# Fitting a helical minibinder to the loops of an Rrf2 regulator

A site made largely of loops poses an awkward chemical problem: a binder has to find nonpolar surface among flexible, charged side chains while satisfying the backbone groups it covers. Here the site belongs to an Rrf2 family transcriptional regulator from Phycisphaerae, and the binder is a helical protein of 73 residues. Every structure and outcome described is a computational prediction, with no laboratory measurement behind it.

Target sequence: MRLGRASSYAIFATAHLAQHMNGKPIQGRDIAEACGVPAGHLLKILQQLVRAQILSSERGPAGGFLLRKGARDITLLEIVEAIDGPISGDLQLRKVADEKEPTRRRLELTCRQVANHTRDVLRKADIAQLAGLR

Starting binder: SRKEAFRRYFERLAARGKISAKTAARLTREVDRVDERDPEFFRAQQRIARYLHEKVGNLSAEEKQELIRIINA

At the start, binder helix 3 lies against target M21 to K24 and L67 to G70, while helix 4 and the tail reach target M21, R72 and L133. Each mutant is made from the baseline, the best design so far, and its replacements carry forward only where stated.

## 1. F42G/R69M/A73D

Binder F42, in helix 3, rests against target M21, L67, R68, K69 and G70. Binder R69 grazes target L133, and the terminal A73 forms a backbone hydrogen bond with target R72. Introduced into the binder, F42G/R69M/A73D gives a predicted affinity that is severely compromised.

No reliable binding mode emerges. Glycine removes a broad packing surface and can loosen a helix, a plausible cause, although the other replacements may contribute.

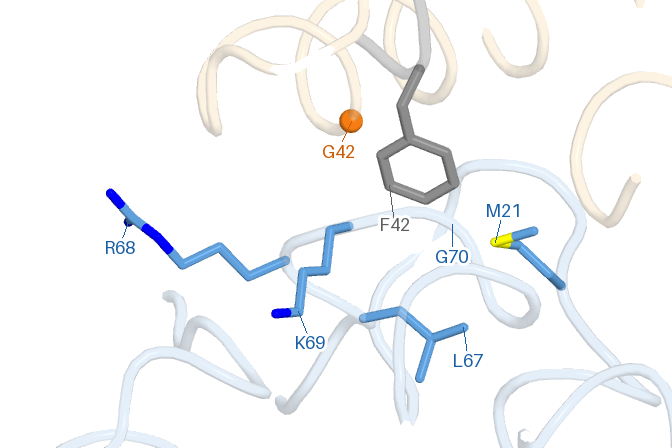
F42G beside target M21 and L67 to G70, with the old side chain gray, the new one orange and target residues blue. Each close-up shows one of several predicted models, with close polar atoms joined by dashes; the description keeps to bonds found in a majority of the models.

## 2. F42D/I68Y/N72W

Binder F42 covers the patch around target L67, while I68 and N72 in helix 4 lean on target L133. The expected consequence of F42D/I68Y/N72W is greatly weakened binding.

The mutant cannot be placed with confidence. Aspartate may be costly to bury where a phenyl ring sat, and the new aromatics may crowd helix 4 against the target.

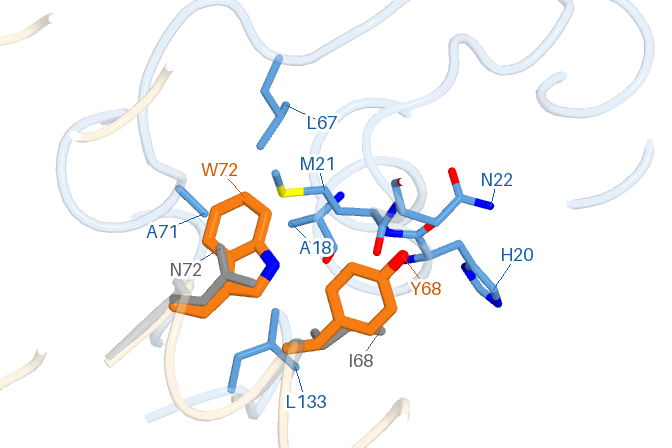
N72W and I68Y laid onto the earlier pose, near target A18, H20, M21, A71 and L133.

## 3. Q45A

Binder Q45, in helix 3, only brushes target M21. When Q45A is set against the baseline, its predicted binding is about the same.

Alanine makes no lasting contact, though binder N72 now packs against target A71 and hydrogen bonds to its backbone. The glutamine appears dispensable, but the baseline stays unchanged.

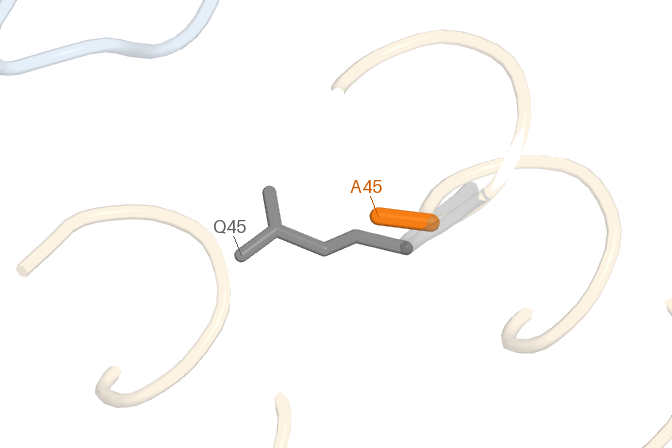
Q45A, with no target residue near enough to draw.

## 4. E54A

Binder E54, in helix 3, lies along target K24 and forms a salt bridge with it. In the E54A mutant, modelled recognition of the target is poorer than in the baseline.

The binding geometry becomes uncertain. Alanine offers neither reach nor a polar group, so the likely cost is a lost attachment to this target loop.

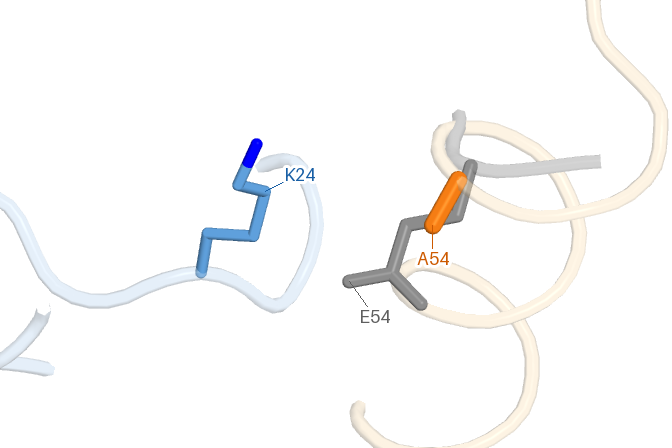
E54A beside target K24.

## 5. P39E/I71T

Binder P39, early in helix 3, has no persistent target contact, and I71 in helix 4 sits against target M21. Together, P39E/I71T gives an improved predicted affinity and becomes the baseline.

Neither new side chain holds the target steadily, but the interface shifts. Binder R2 meets target R72, and binder Q46 moves its hydrogen bond from the backbone of target L67 to that of G23. Binder F42 leaves target M21, and binder I68 leaves target L133. The gain may reflect this reseating, and cannot be assigned to either replacement.

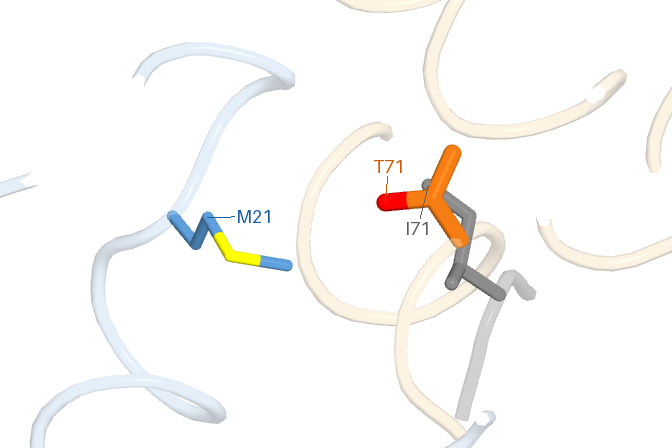
I71T beside target M21.

## 6. L67F/I68R

In helix 4, binder L67 makes no regular contact with the target, while I68 now rests on target Q19, H20 and N22. The computed consequence of L67F/I68R is much weaker binding.

No dependable complex results. Arginine may fit poorly in a space occupied by a compact hydrophobic group, or phenylalanine may disturb the binder's own packing.

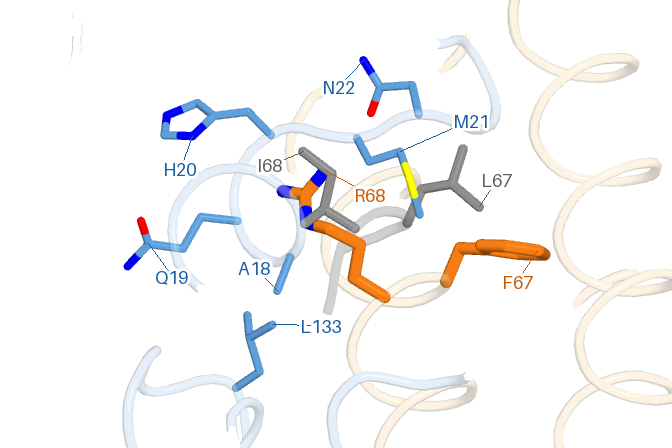
I68R and L67F near target A18 to N22 and L133.

## 7. A73Y

Binder A73, at the C terminus, makes only glancing contact with target A71, R72, A128 and L133. Set against the baseline, A73Y shows superior predicted binding and is carried forward.

The tyrosine's backbone hydrogen bonds to the backbones of target A71 and R72, and the residue packs against target R72, A128 and R134. Target M21 also regains binder F42 and loses binder Q46. The ring probably covers surface that alanine cannot reach, steadying the tail for backbone pairing.

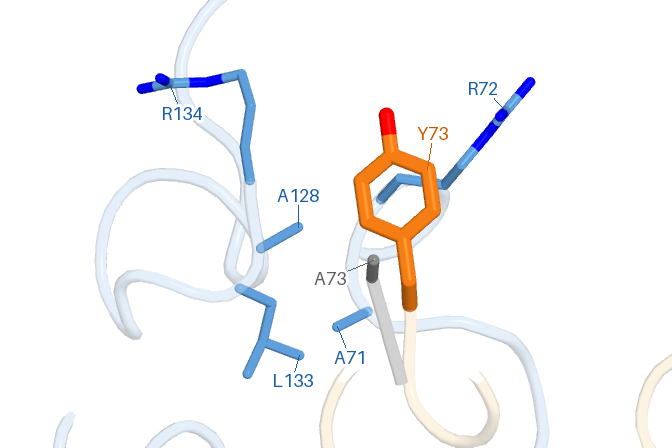
A73Y among target A71, R72, A128, L133 and R134.

## 8. E54H

In this baseline, binder E54 only skims target K24. In the E54H mutant, predicted recognition of the target is far poorer.

The mutant has no trustworthy placement. Losing a negative charge near lysine may matter in this setting, but so faint a contact does not explain so large a drop.

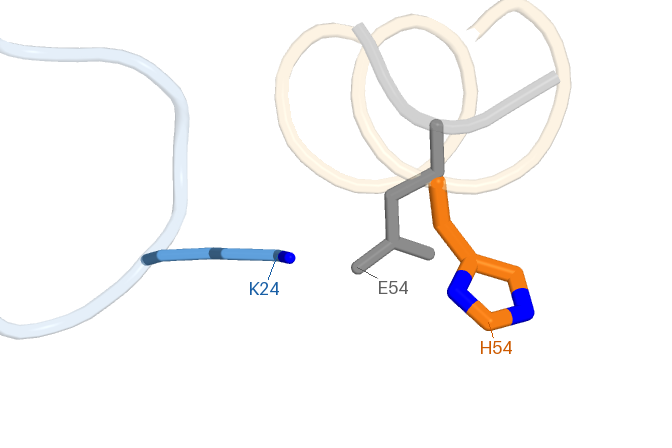
E54H beside target K24.

## 9. Q46Y/I68W

Binder Q46, in helix 3, touches target G23 and hydrogen bonds to its backbone, while binder I68 lies against target Q19 and H20. Introducing Q46Y/I68W leaves the modelled affinity badly compromised.

The new contacts are unresolved. Both replacements put large rings close to the target's main chain, so crowding at either position is a reasonable inference.

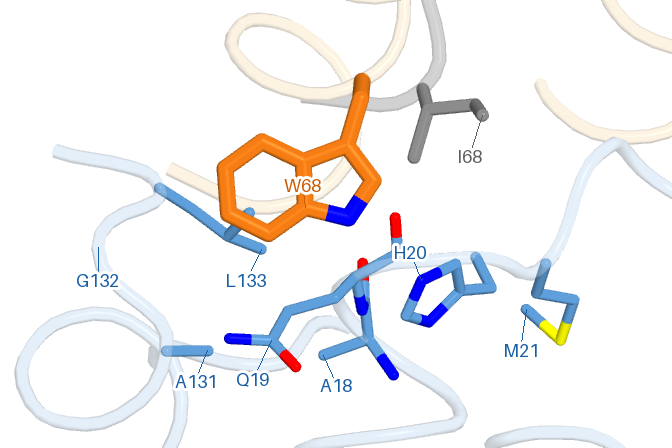
I68W laid onto the earlier pose, near target A18 to M21 and A131 to L133.

## 10. A49V

Binder A49, in helix 3, lightly touches target N22 and G23. The predicted consequence of A49V is sharply weakened binding.

Even this modest enlargement leaves no convincing complex. The target loop may pass too close to admit a branched side chain, and valine is also less suited to a helix than alanine.

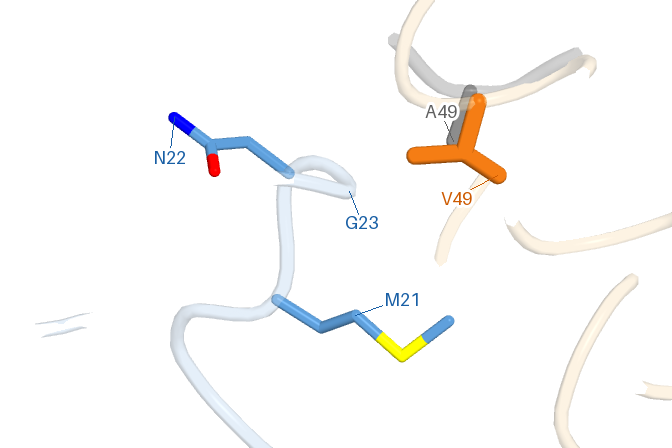
A49V beside target M21, N22 and G23.

## 11. A5E/Q45A/E54H

Binder A5 in helix 1 and Q45 in helix 3 have no sustained target contacts, and E54 grazes target K24. Compared with the baseline, A5E/Q45A/E54H is superior in predicted binding, and all three replacements are kept.

Binder H54 hydrogen bonds to target N22, including its backbone, and packs along target K24. Binder Q46 releases target G23, and binder F42 again leaves target M21. Histidine can donate and accept hydrogen bonds, which plausibly suits this polar loop. Yet E54H alone fares much worse on the same baseline, so the benefit seems to depend on A5E, Q45A or both, in a way the contacts do not explain.

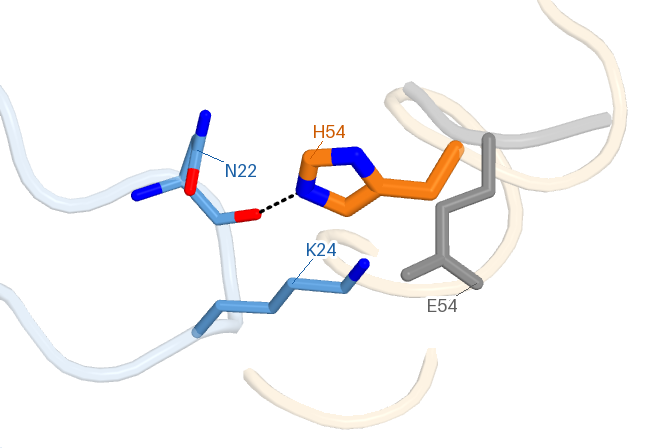
E54H beside target N22 and K24.

## 12. A49I/I68F/Y73K

Binder A49 brushes target N22 and G23, and binder I68 rests on target Q19. Binder Y73 pairs with the backbone of target A71 and R72 and covers target R72, A128 and L133. In the A49I/I68F/Y73K mutant, computed recognition is far poorer than in the baseline.

No clear binding mode remains. Isoleucine may repeat the problem of valine at position 49, while lysine trades a ring for positive charge beside target R72. The share of each replacement is unknown.

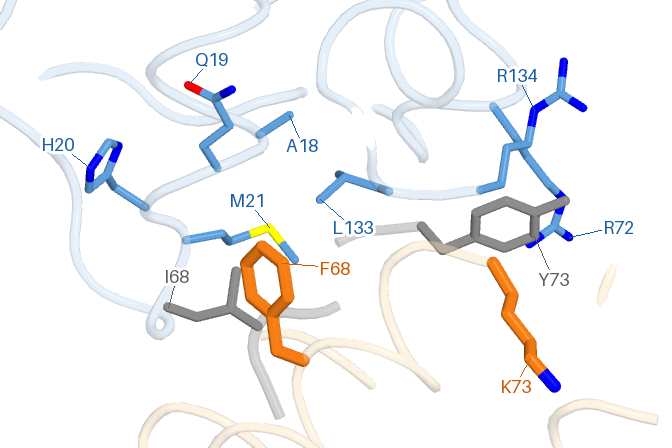
Y73K and I68F near target A18 to M21, R72, L133 and R134.

## 13. H54Q/I68D

Binder H54 hydrogen bonds to target N22 and lies on K24, while binder I68 contacts target Q19. Introduced together, H54Q/I68D gives a heavily compromised predicted affinity.

Binder Q54 merely grazes target K24, without the bonds to N22, and binder D68 sits against target N22 instead of Q19. Glutamine apparently fails to reproduce the histidine's geometry, and partly burying aspartate may add a penalty, but the effects are not separated.

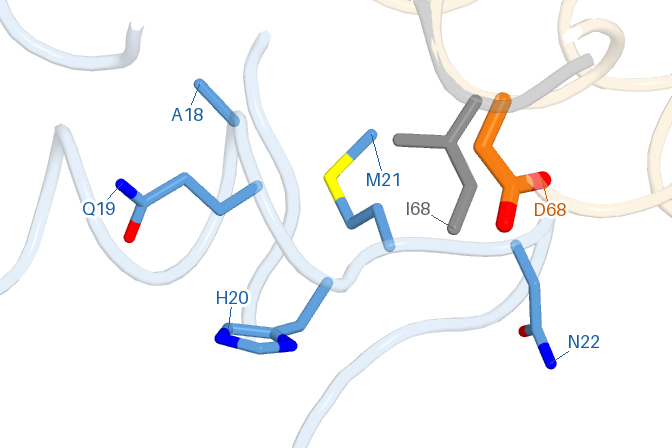
I68D beside target A18 to N22.

## 14. A49R/H54E

Binder A49 and H54 face the same target loop, the first skimming N22 and G23, the second engaging N22 and K24. The expected consequence of A49R/H54E is far weaker binding.

The complex is too uncertain to show whether the original salt bridge returns. Since earlier baselines accommodate E54, the bulky arginine is the stronger suspect, though losing histidine may also hurt.

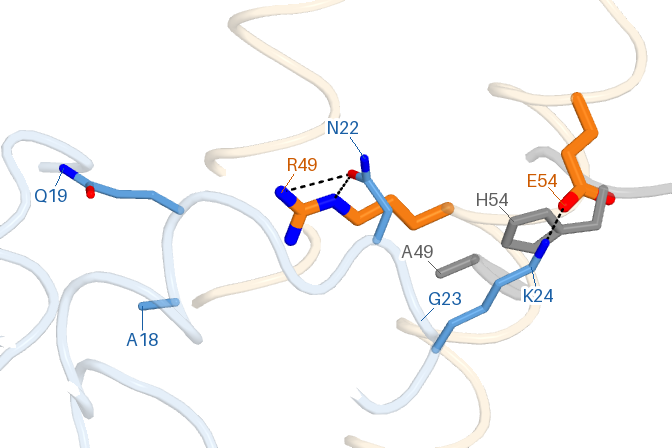
A49R and H54E near target A18, Q19 and N22 to K24.

## 15. R2F/F42I

Binder R2, in helix 1, lies near the like-charged target R72, and binder F42 spans target L67 to G70. When R2F/F42I is set against the baseline, its modelled binding is markedly inferior.

No reliable placement is found, and any relief of charge repulsion is evidently outweighed. Branched isoleucine may be a poor substitute for a flat ring, although R2F could carry its own cost.

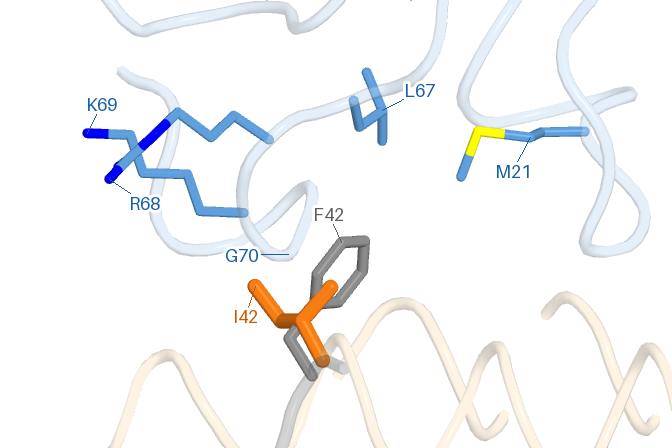
F42I laid onto the earlier pose, beside target M21 and L67 to G70.

## 16. F42L/H53S/Y73F

Binder F42 lies over target L67 to G70, and H53, also in helix 3, leans on target N22. Binder Y73 engages target A71, R72, A128 and L133. In the F42L/H53S/Y73F mutant, predicted recognition falls far below that of the baseline.

The interface is left undefined. Each replacement trims a contacting side chain, with Y73F removing only a hydroxyl, so reduced packing is a plausible explanation.

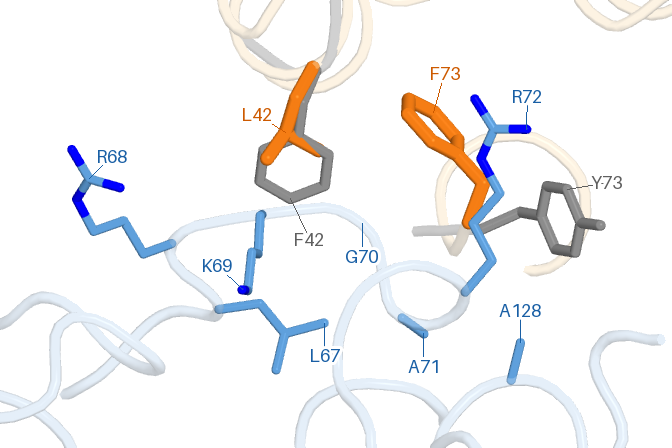
Y73F and F42L laid onto the earlier pose, near target L67 to R72 and A128.

## 17. F42L/H53S

Binder F42 and H53, which meet target L67 to G70 and N22 respectively, are replaced here with Y73 intact. Introduced into the binder, F42L/H53S gives a predicted affinity that is severely compromised.

Again no credible complex appears, so the preceding loss does not require Y73F. Leucine may cover the patch less well than phenylalanine, serine may fall short of target N22, or both.

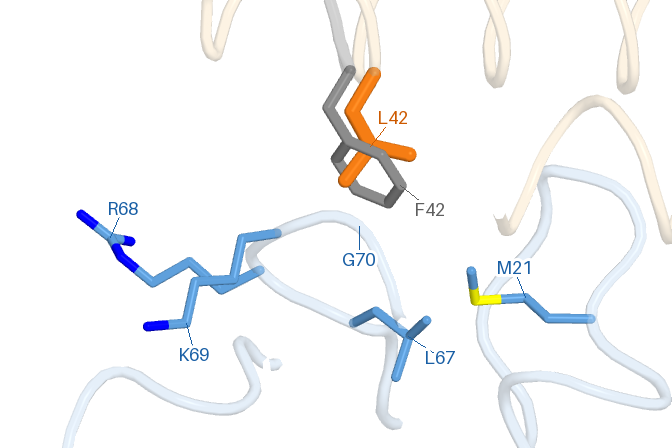
F42L beside target M21 and L67 to G70.

## 18. F42Q/Q46S

Binder F42 sits on target L67 to G70, while binder Q46 now has only faint contact with target M21 and G23. The computed consequence of F42Q/Q46S is greatly weakened binding.

The mutant's position on the target is uncertain. Exchanging a well-packed ring for a flexible amide seems the likelier cause, but a contribution from Q46S cannot be excluded.

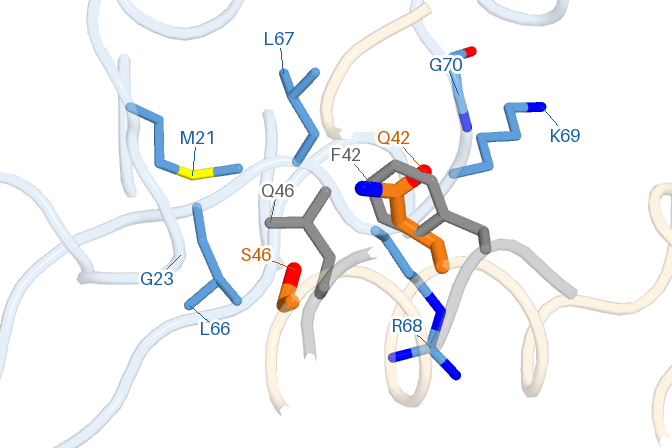
F42Q and Q46S near target M21, G23 and L66 to G70.

## The resulting design and what the target wants

The best design is mutant 11, which carries A5E/P39E/Q45A/E54H/I71T/A73Y relative to the start. It is predicted to bind far better than the starting binder, with a confidently modelled interface.

Final binder: SRKEEFRRYFERLAARGKISAKTAARLTREVDRVDERDEEFFRAAQRIARYLHHKVGNLSAEEKQELIRITNY

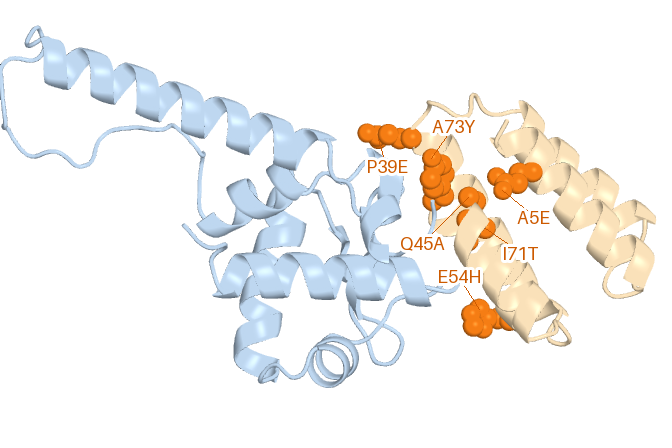
The final complex, with the target pale blue, the binder pale orange and side chains that differ from the start as orange spheres.

The predictions favor aromatic residues at two binder positions. F42 covers target L67 to G70, and every mutant that replaces it fares far worse, although none changes it alone. Y73 packs against target R72, A128 and L133 and is the only gain traced to a single replacement. Backbone recognition accompanies this packing: binder N72 hydrogen bonds to the main chain of target A18, M21 and A71, and binder Y73 to that of target A71 and R72.

Along the target loop from N22 to K24, the predictions favor a small residue at binder position 49, with the longer R50 and H53 supplying packing. Position 54 appears to need a polar side chain that reaches the loop: glutamate in the earlier designs, or histidine when A5E/Q45A accompanies it. At the edges, binder E39 forms a salt bridge with target R68, and binder R69 rests on target L133.

The predictions argue against enlarging binder A49, removing the ring at position 42, or exchanging the compact I68 for an aromatic or charged residue, though the last two warnings rest on combined replacements. They also caution against judging a replacement apart from its setting, since the same histidine appears in both a large predicted loss and the best design.